Nanobody mutations against a winged helix protein

The target is a winged helix DNA-binding domain-containing protein from the Terrabacteria group: MTDAQPAHPALALDETVHQRIRLGILTVLAETAECAFTTLRDQLQLSDGNLSRHLRVLEEAGLVEIRKGYEGRKPCTWLKLTRQGGAALRREIAALEQLLERMRTTDALE

The starting nanobody is: ELQLVESGGGLVQAGGSLTVSCAASGFTLSRVIMGWSRQAPGKERELVAMIFINGDTYYADTVEGRFTISRDNAKNTLYLQMNSLKPEDTAMYYCVAVRLLRLAGFFDFGLYWGQGTQVTVSG

Structure prediction before any mutation:
Amino acid sequence: MTDAQPAHPALALDETVHQRIRLGILTVLAETAECAFTTLRDQLQLSDGNLSRHLRVLEEAGLVEIRKGYEGRKPCTWLKLTRQGGAALRREIAALEQLLERMRTTDALE
Amino acid sequence: ELQLVESGGGLVQAGGSLTVSCAASGFTLSRVIMGWSRQAPGKERELVAMIFINGDTYYADTVEGRFTISRDNAKNTLYLQMNSLKPEDTAMYYCVAVRLLRLAGFFDFGLYWGQGTQVTVSG
């Protein structure tokens, strides 16, 4: 037996990350180096305001970086996952893996 | 059909090094978030390393600085280089493909792993 009894996996879920829209944002940003605001908005089927609000939460937590720039000659807002954001996503995935494994062992209701 | 086949496990002395491999088929592993999980007898499964599609890597605190995840896209193969091995690293090691889907109104979480390869650290 190792150290202490393990805490329930749900306690490791990150309140900033474990939200339907924000988790979606982080997973899309984990797929590419940068993502245009409009691309992310369309993939997640969000309004501009709704996406902006969630991005602000993630940016204030240091998990995403927002950069004003261009796509060709057209102004474009670019989004990317920060180092801290990737680490937070890894920790969230780890907690979800443990939760799913725990549910598998308790699925013996038959 | 997705398949993940781990190999390269074995017995190694504490302080030693070992590389485990995962051959992927049925998908291109550079287009999927990949990782390594391990499970020792009587313990909970632990996700120890991840490599994101963009190439960034992330590690659990228990292995940071000692383990290195990498991939060879030409061979569609994932690697875990393990250095400074400790008896506590003894476990079955699983190659993991991770999919977090966002559907209209729902999340779908998909986790796929193979049969595993045993790493035993003596000493």

The site is mostly helical. The binder's CDR2 loop covers target Ala30 to Thr32 and residues from Leu81 to Ile93. CDR3 meets a largely nonpolar surface that includes target Leu23, Thr27, Ile93 and Leu96, while the framework hydrogen bonds to target Arg90, Glu97 and Gln98. Numbering runs sequentially along each chain, without an antibody scheme.

All structures are computed, and every binding outcome is a prediction from a modeled interface score, not a measurement. Each candidate is made from the best design so far and compared with it.

What happens with isoleucine in place of binder Leu29 and leucine in place of Tyr58?

Result: Predicted affinity falls. Binder Leu29, in CDR1, has no consistent contact with the target, whereas Tyr58, in CDR2, lies against target Arg83, Gly86, Ala87 and Arg90. The candidate cannot be placed reliably, so its contacts are unknown. Losing the tyrosine is the likelier cause, though this pair alone cannot show that.

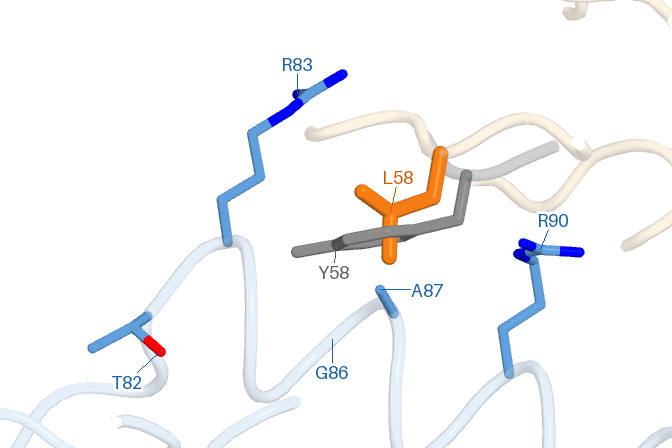
Leucine (orange) in place of binder Tyr58 (gray), with target Thr82, Arg83, Gly86, Ala87 and Arg90 (blue). Throughout, dashed lines are the polar contacts of just the one model drawn; the discussion ignores those that don't recur across predictions.

What does leucine in place of binder Tyr58 do alone?

Result: The predicted effect is negative, and the binding geometry is again uncertain. This mutation is therefore unfavorable by itself. Small residues such as target Gly86 and Ala87 leave a flat stretch of helix, which a ring probably covers better than a short, branched side chain.

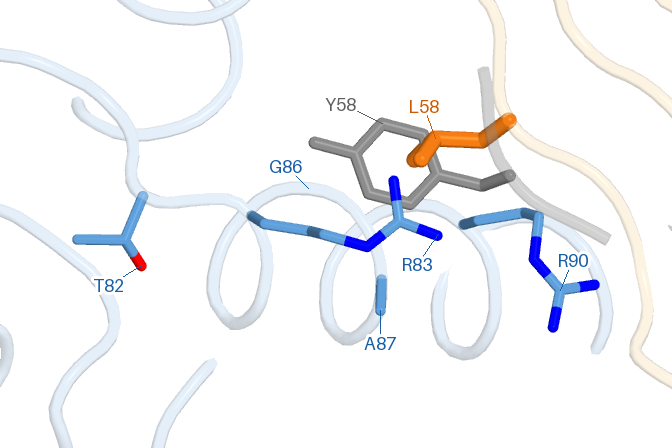
Leucine in place of binder Tyr58, beside target Arg83, Gly86, Ala87 and Arg90.

How does valine in place of binder Thr57 fare?

Result: It is inferior by the score. This CDR2 threonine only grazes target Arg83, and the candidate has no dependable pose. Valine keeps the shape while exchanging a hydroxyl for a methyl group, but the contacts do not explain the loss.

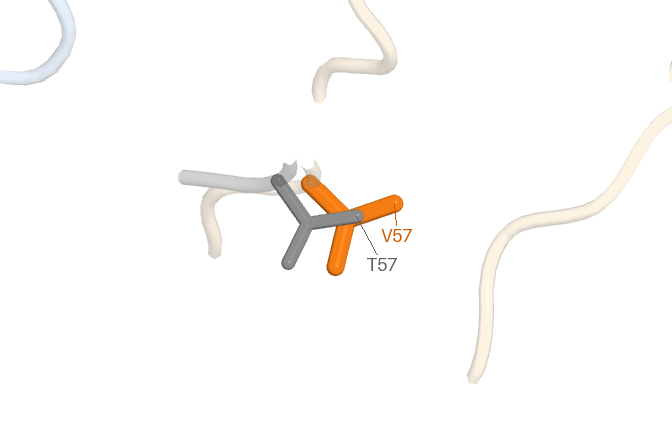
Valine in place of binder Thr57, with no target residue near enough to draw.

What about tryptophan in place of binder Tyr58?

Result: Predicted affinity falls. No trustworthy pose shows where the new ring goes. Tryptophan is aromatic too, so the patch between target Arg83 and Arg90 may depend on tyrosine's particular size or its hydroxyl.

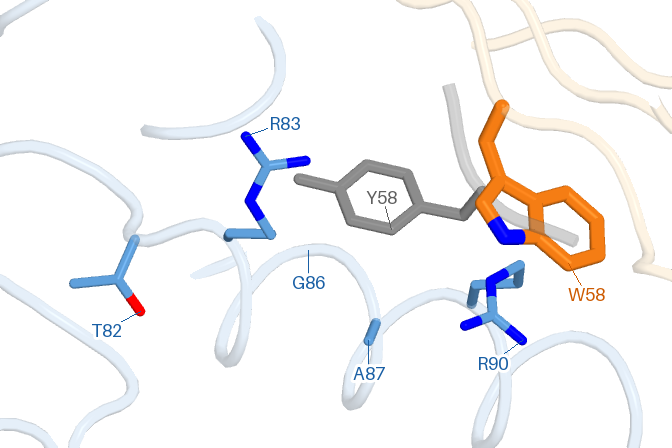
Tryptophan in place of binder Tyr58, near target Arg83, Gly86, Ala87 and Arg90.

What follows from tyrosine in place of binder Phe52 and phenylalanine in place of Asn54?

Result: The pair has a negative predicted effect. In CDR2, Phe52 sits among target Ala30, Leu81, Gly86 and Leu89, and Asn54 rests on target Thr32. A hydroxyl may suit that nonpolar pocket poorly, or a ring may crowd the target loop. The candidate's placement is unresolved, and neither mutation can be singled out.

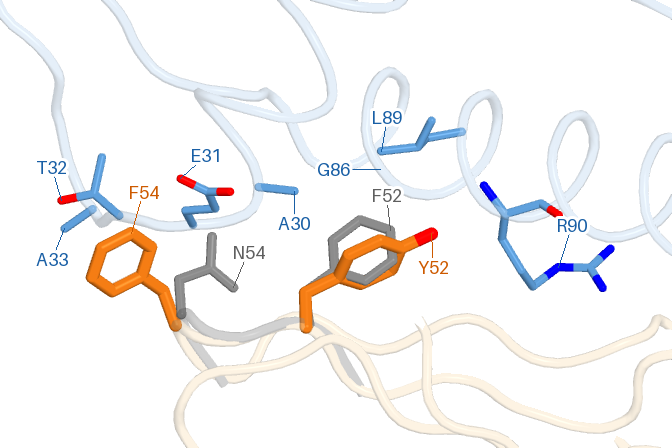
Tyrosine and phenylalanine in place of binder Phe52 and Asn54, overlaid on the earlier pose near target Ala30 to Ala33, Gly86 and Leu89.

How does glutamate in place of binder Val98 compare?

Result: By the score, it is inferior. Val98, in CDR3, makes a hydrophobic contact with target Ile93. The candidate yields no reliable pose, but moving a charged group out of water and against isoleucine would plausibly be costly.

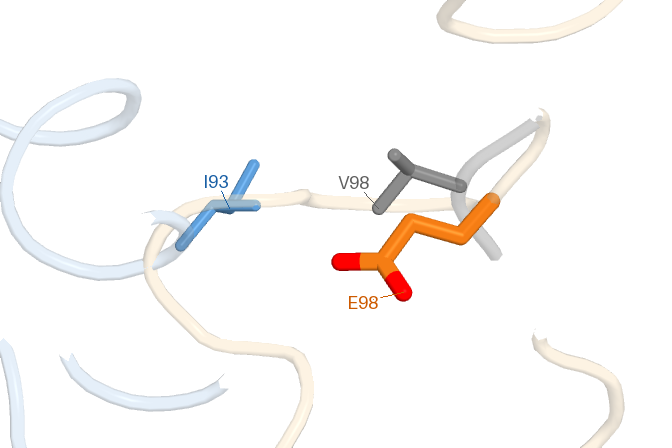
Glutamate in place of binder Val98, overlaid on the earlier pose beside target Ile93.

What happens with tryptophan in place of binder Ile33 and glutamine in place of Tyr59?

Result: Predicted affinity falls. Ile33, in CDR1, has no stable target contact here, and Tyr59, in CDR2, just brushes target Arg90. With so little contact before and an uncertain pose after, the cause remains open.

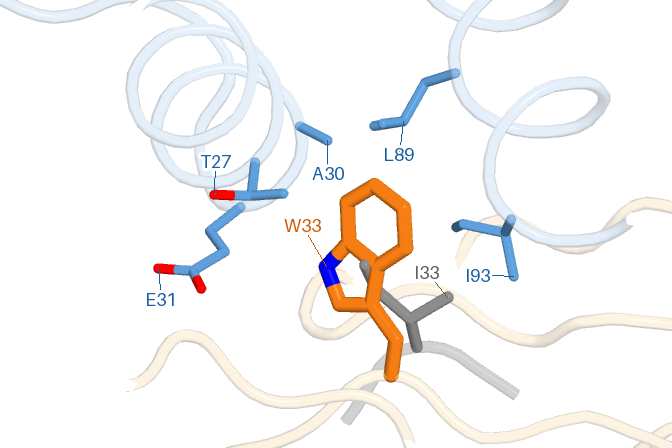
Tryptophan in place of binder Ile33, with target Thr27, Ala30, Glu31, Leu89 and Ile93.

What is the effect of glutamate in place of binder Met50 and serine in place of binder Arg102?

Result: The predicted effect is negative. Met50, in CDR2, lies across target Arg90 and Ile93, and binder Arg102, in CDR3, leans on target Val28. Glutamate could pair with an arginine but gives up nonpolar surface, while serine has little reach. Either could matter, and the new contacts cannot be established.

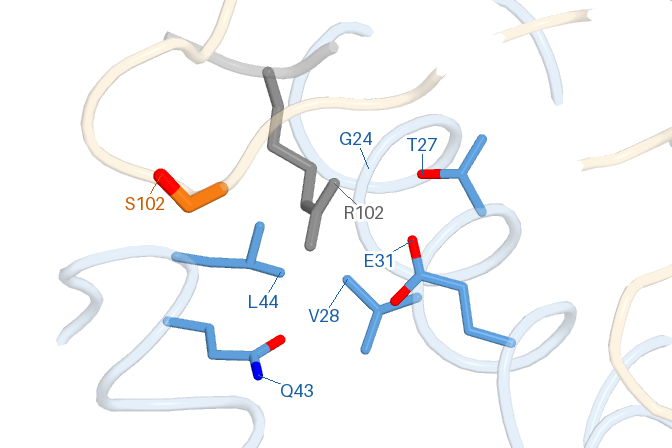
Serine in place of binder Arg102, overlaid on the earlier pose near target Thr27, Val28, Glu31, Gln43 and Leu44.

How does leucine in place of binder Tyr58 fare alongside serine in place of Gly105?

Result: This candidate is inferior by the score, with no clear pose. Gly105, in CDR3, scarcely reaches target Arg20. The leucine is already unfavorable alone and could account for the outcome, so the serine's contribution is unknown.

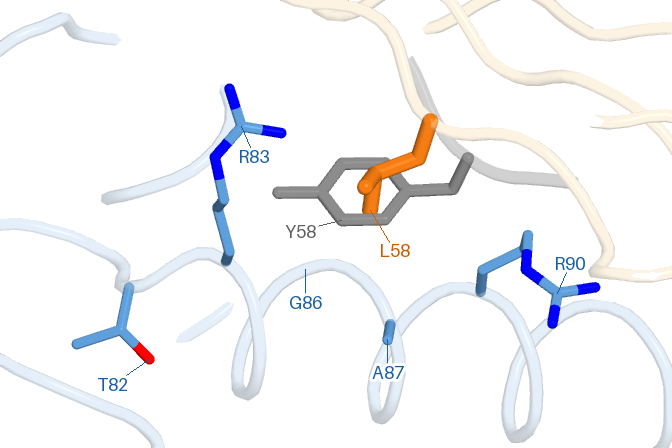
Leucine in place of binder Tyr58, shown with target Thr82, Arg83, Gly86, Ala87 and Arg90.

What does arginine in place of binder Tyr58 do?

Result: Predicted affinity falls. The mutation removes the ring and brings a positive charge to a position flanked by target Arg83 and Arg90. Repulsion may add to the loss of fit, although the modeled complex is too uncertain to confirm it.

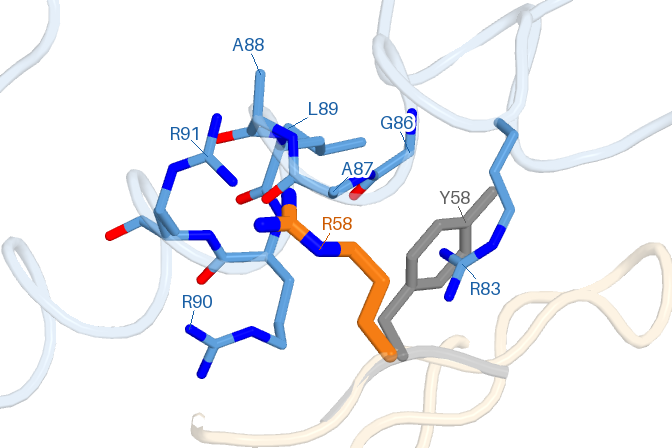
Arginine in place of binder Tyr58, overlaid on the earlier pose near target Arg83 and Gly86 to Arg91.

What about glycine in place of binder Phe106?

Result: Predicted affinity rises sharply. This CDR3 phenylalanine has no lasting target contact, and glycine only skims target Arg20, so the gain appears indirect. Binder Arg102 leaves target Val28, and binder Phe107 leaves target Leu23. Phe107 now lies against target Gly24 and Leu44 and forms a main-chain hydrogen bond with target Arg20.

Glycine permits backbone angles that other residues resist, which may let the loop settle more closely onto the target. The best design so far now carries Gly106.

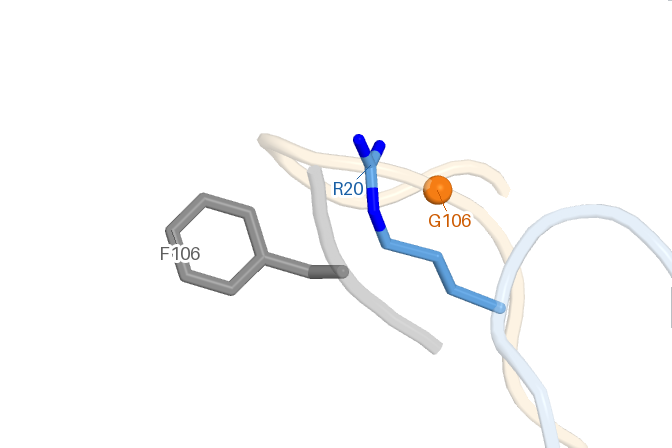
Glycine in place of binder Phe106 near target Arg20, with the earlier binder overlaid on the candidate's pose.

What follows from proline in place of binder Asp108 and histidine in place of Leu111?

Result: The predicted effect is strongly negative. In CDR3, proline loses the faint contact that Asp108 has with target Leu23. Leu111 rests on target Glu97 and Leu100, while histidine hydrogen bonds to Glu97 and touches target Leu100 and Arg104. The binder also sits differently, perhaps because proline constrains the loop, though the two mutations are not separated. A new hydrogen bond does not guarantee a better interface.

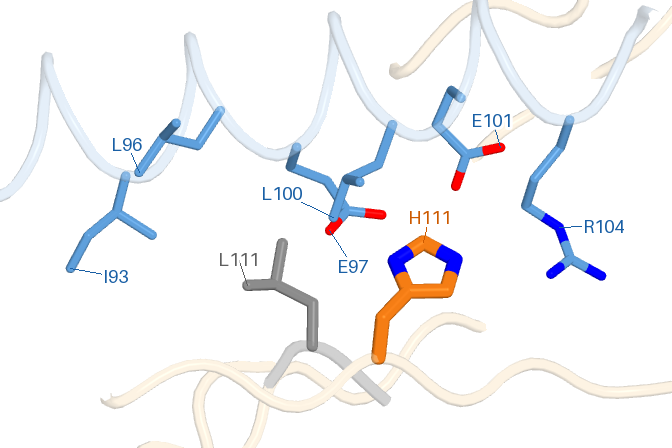
Histidine in place of binder Leu111, with target Glu97, Leu100, Glu101 and Arg104.

How does tryptophan in place of binder Tyr58 fare with Gly106 present?

Result: It is inferior by the score. Tyrosine spans target Arg83, Gly86, Ala87 and Arg90, but tryptophan keeps only Arg90. Binder Leu47 also loses its backbone hydrogen bond to target Arg90 and its contact with target Ile93, and binder Phe52 parts from target Leu81.

There are gains: binder Arg45 forms a salt bridge with target Glu97, and target Glu31 gains packing from binder Phe52 and a hydrogen bond from the backbone of binder Ile53. These apparently fail to offset the disturbance from the larger ring.

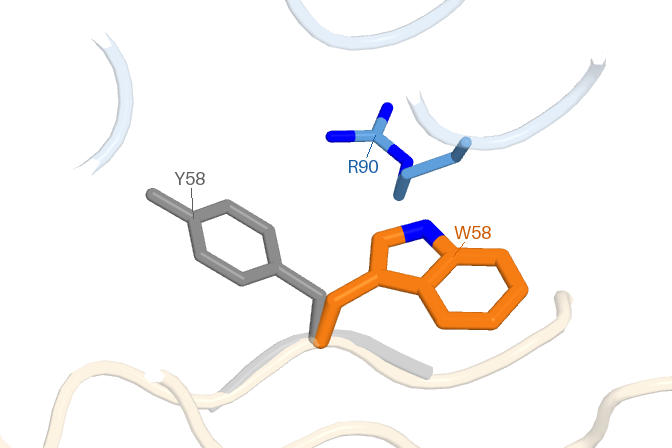
Tryptophan in place of binder Tyr58 beside target Arg90, with the earlier binder overlaid on the candidate's pose.

What happens with serine in place of binder Phe52 and aspartate in place of Val96?

Result: Predicted affinity falls steeply, and no convincing pose emerges. Serine is probably too small and polar for the pocket formed by target Ala30, Leu81, Gly86 and Leu89. Val96, at the base of CDR3, lightly touches target Glu97, so aspartate could also bring like charges together. Each mutation's share is unknown.

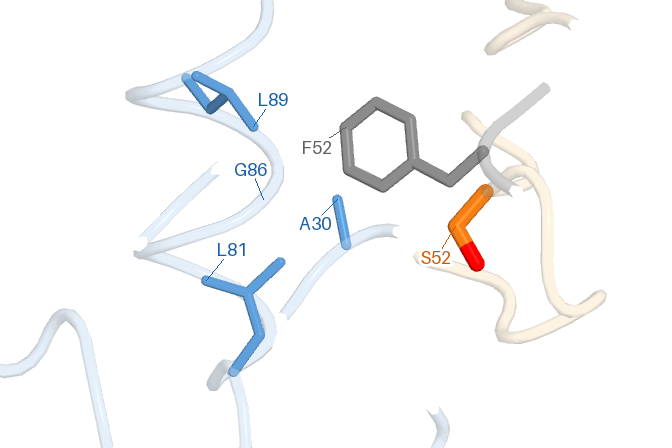
Serine in place of binder Phe52, with target Ala30, Leu81, Gly86 and Leu89.

What is the effect of methionine in place of binder Asn54 and serine in place of Phe109?

Result: The candidate is far inferior by the score. In the best design so far, Asn54 nestles against target Ala30 to Thr32 and hydrogen bonds to the backbone there. Phe109, in CDR3, covers target Leu23, Thr27, Leu89, Ile93 and Leu96. Methionine lacks the amide and serine lacks the hydrophobic bulk, so both may contribute, but the candidate cannot be positioned with confidence.

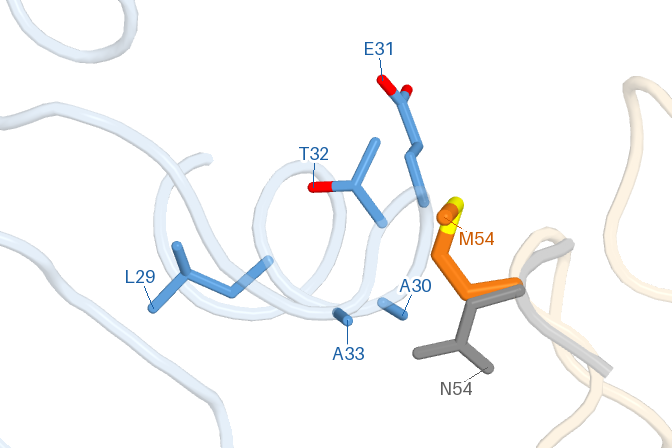
Methionine in place of binder Asn54, overlaid on the earlier pose beside target Leu29 to Ala33.

How does methionine in place of binder Phe107 compare?

Result: Its predicted effect is negative. Methionine keeps the contact with target Gly24 but loses target Leu44 and the main-chain hydrogen bond with target Arg20. Binder Phe109 also comes away from target Ile93. The rigid ring at position 107 may brace CDR3 better than a flexible chain does.

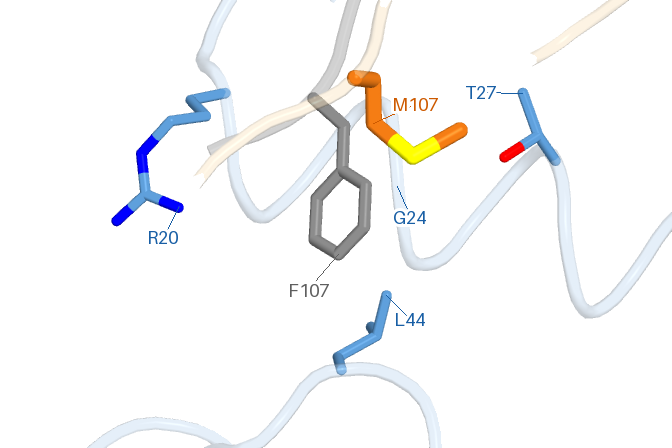
Methionine in place of binder Phe107, with target Arg20, Gly24, Thr27 and Leu44.

What follows from valine in place of binder Ile53 and leucine in place of Phe109?

Result: Predicted affinity rises, and both mutations are kept. In CDR2, valine retains isoleucine's contact with target Glu31 and adds a main-chain hydrogen bond with target Ala30. Leucine holds on to target Leu23, Thr27 and Ile93 while giving up Leu89 and Leu96. Elsewhere, binder Ile33 reaches target Ala30, and binder Phe107 reaches target Ile21. Smaller hydrophobic side chains may let the loops sit closer, but the credit belongs to the pair.

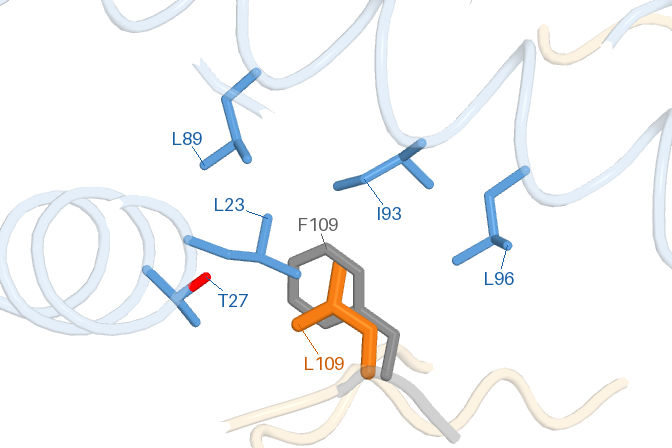
Leucine in place of binder Phe109, with target Leu23, Thr27, Leu89, Ile93 and Leu96.

The best design overall carries Val53, Gly106 and Leu109. It is far superior to the start by the score, and its interface is predicted with moderate confidence. Its sequence is: ELQLVESGGGLVQAGGSLTVSCAASGFTLSRVIMGWSRQAPGKERELVAMIFVNGDTYYADTVEGRFTISRDNAKNTLYLQMNSLKPEDTAMYYCVAVRLLRLAGGFDLGLYWGQGTQVTVSG

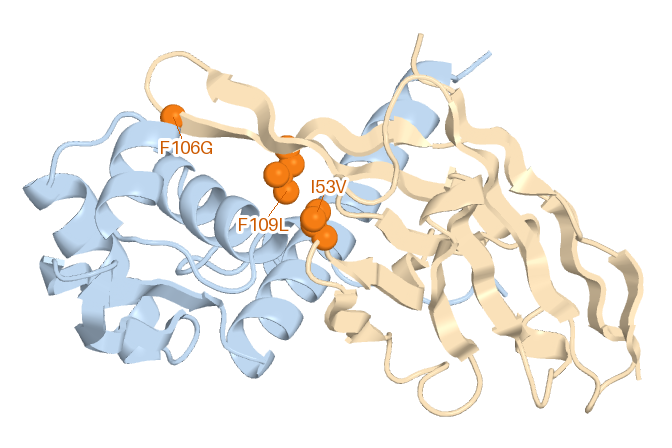
The whole final complex, with the target pale blue, the binder pale orange and side chains that differ from the start as orange spheres.

Against this target, the predictions favor closely fitted nonpolar packing bordered by hydrogen bonds. In CDR2, that means Tyr58 along the target helix from Arg83 to Arg90, where leucine, tryptophan and arginine are all inferior. Paired mutations also suggest keeping the binder's nonpolar Met50 and Phe52 and polar Asn54, with a compact valine at 53.

In CDR3, they favor glycine at 106, an aromatic ring at 107, and hydrophobic side chains at 98 and 109 facing target Ile93. The binder's framework adds modeled hydrogen bonds from Ser37 and Trp113 to target Glu97, and salt bridges from Glu44 and Arg45 to target Arg102 and Glu101, though no candidate tests these.

The predictions argue against glutamate at binder position 98, valine at 57 and methionine at 107. Less certainly, because the evidence comes from pairs, they disfavor serine at 52 or 109, acidic residues at 50 or 96, and proline at 108 combined with histidine at 111.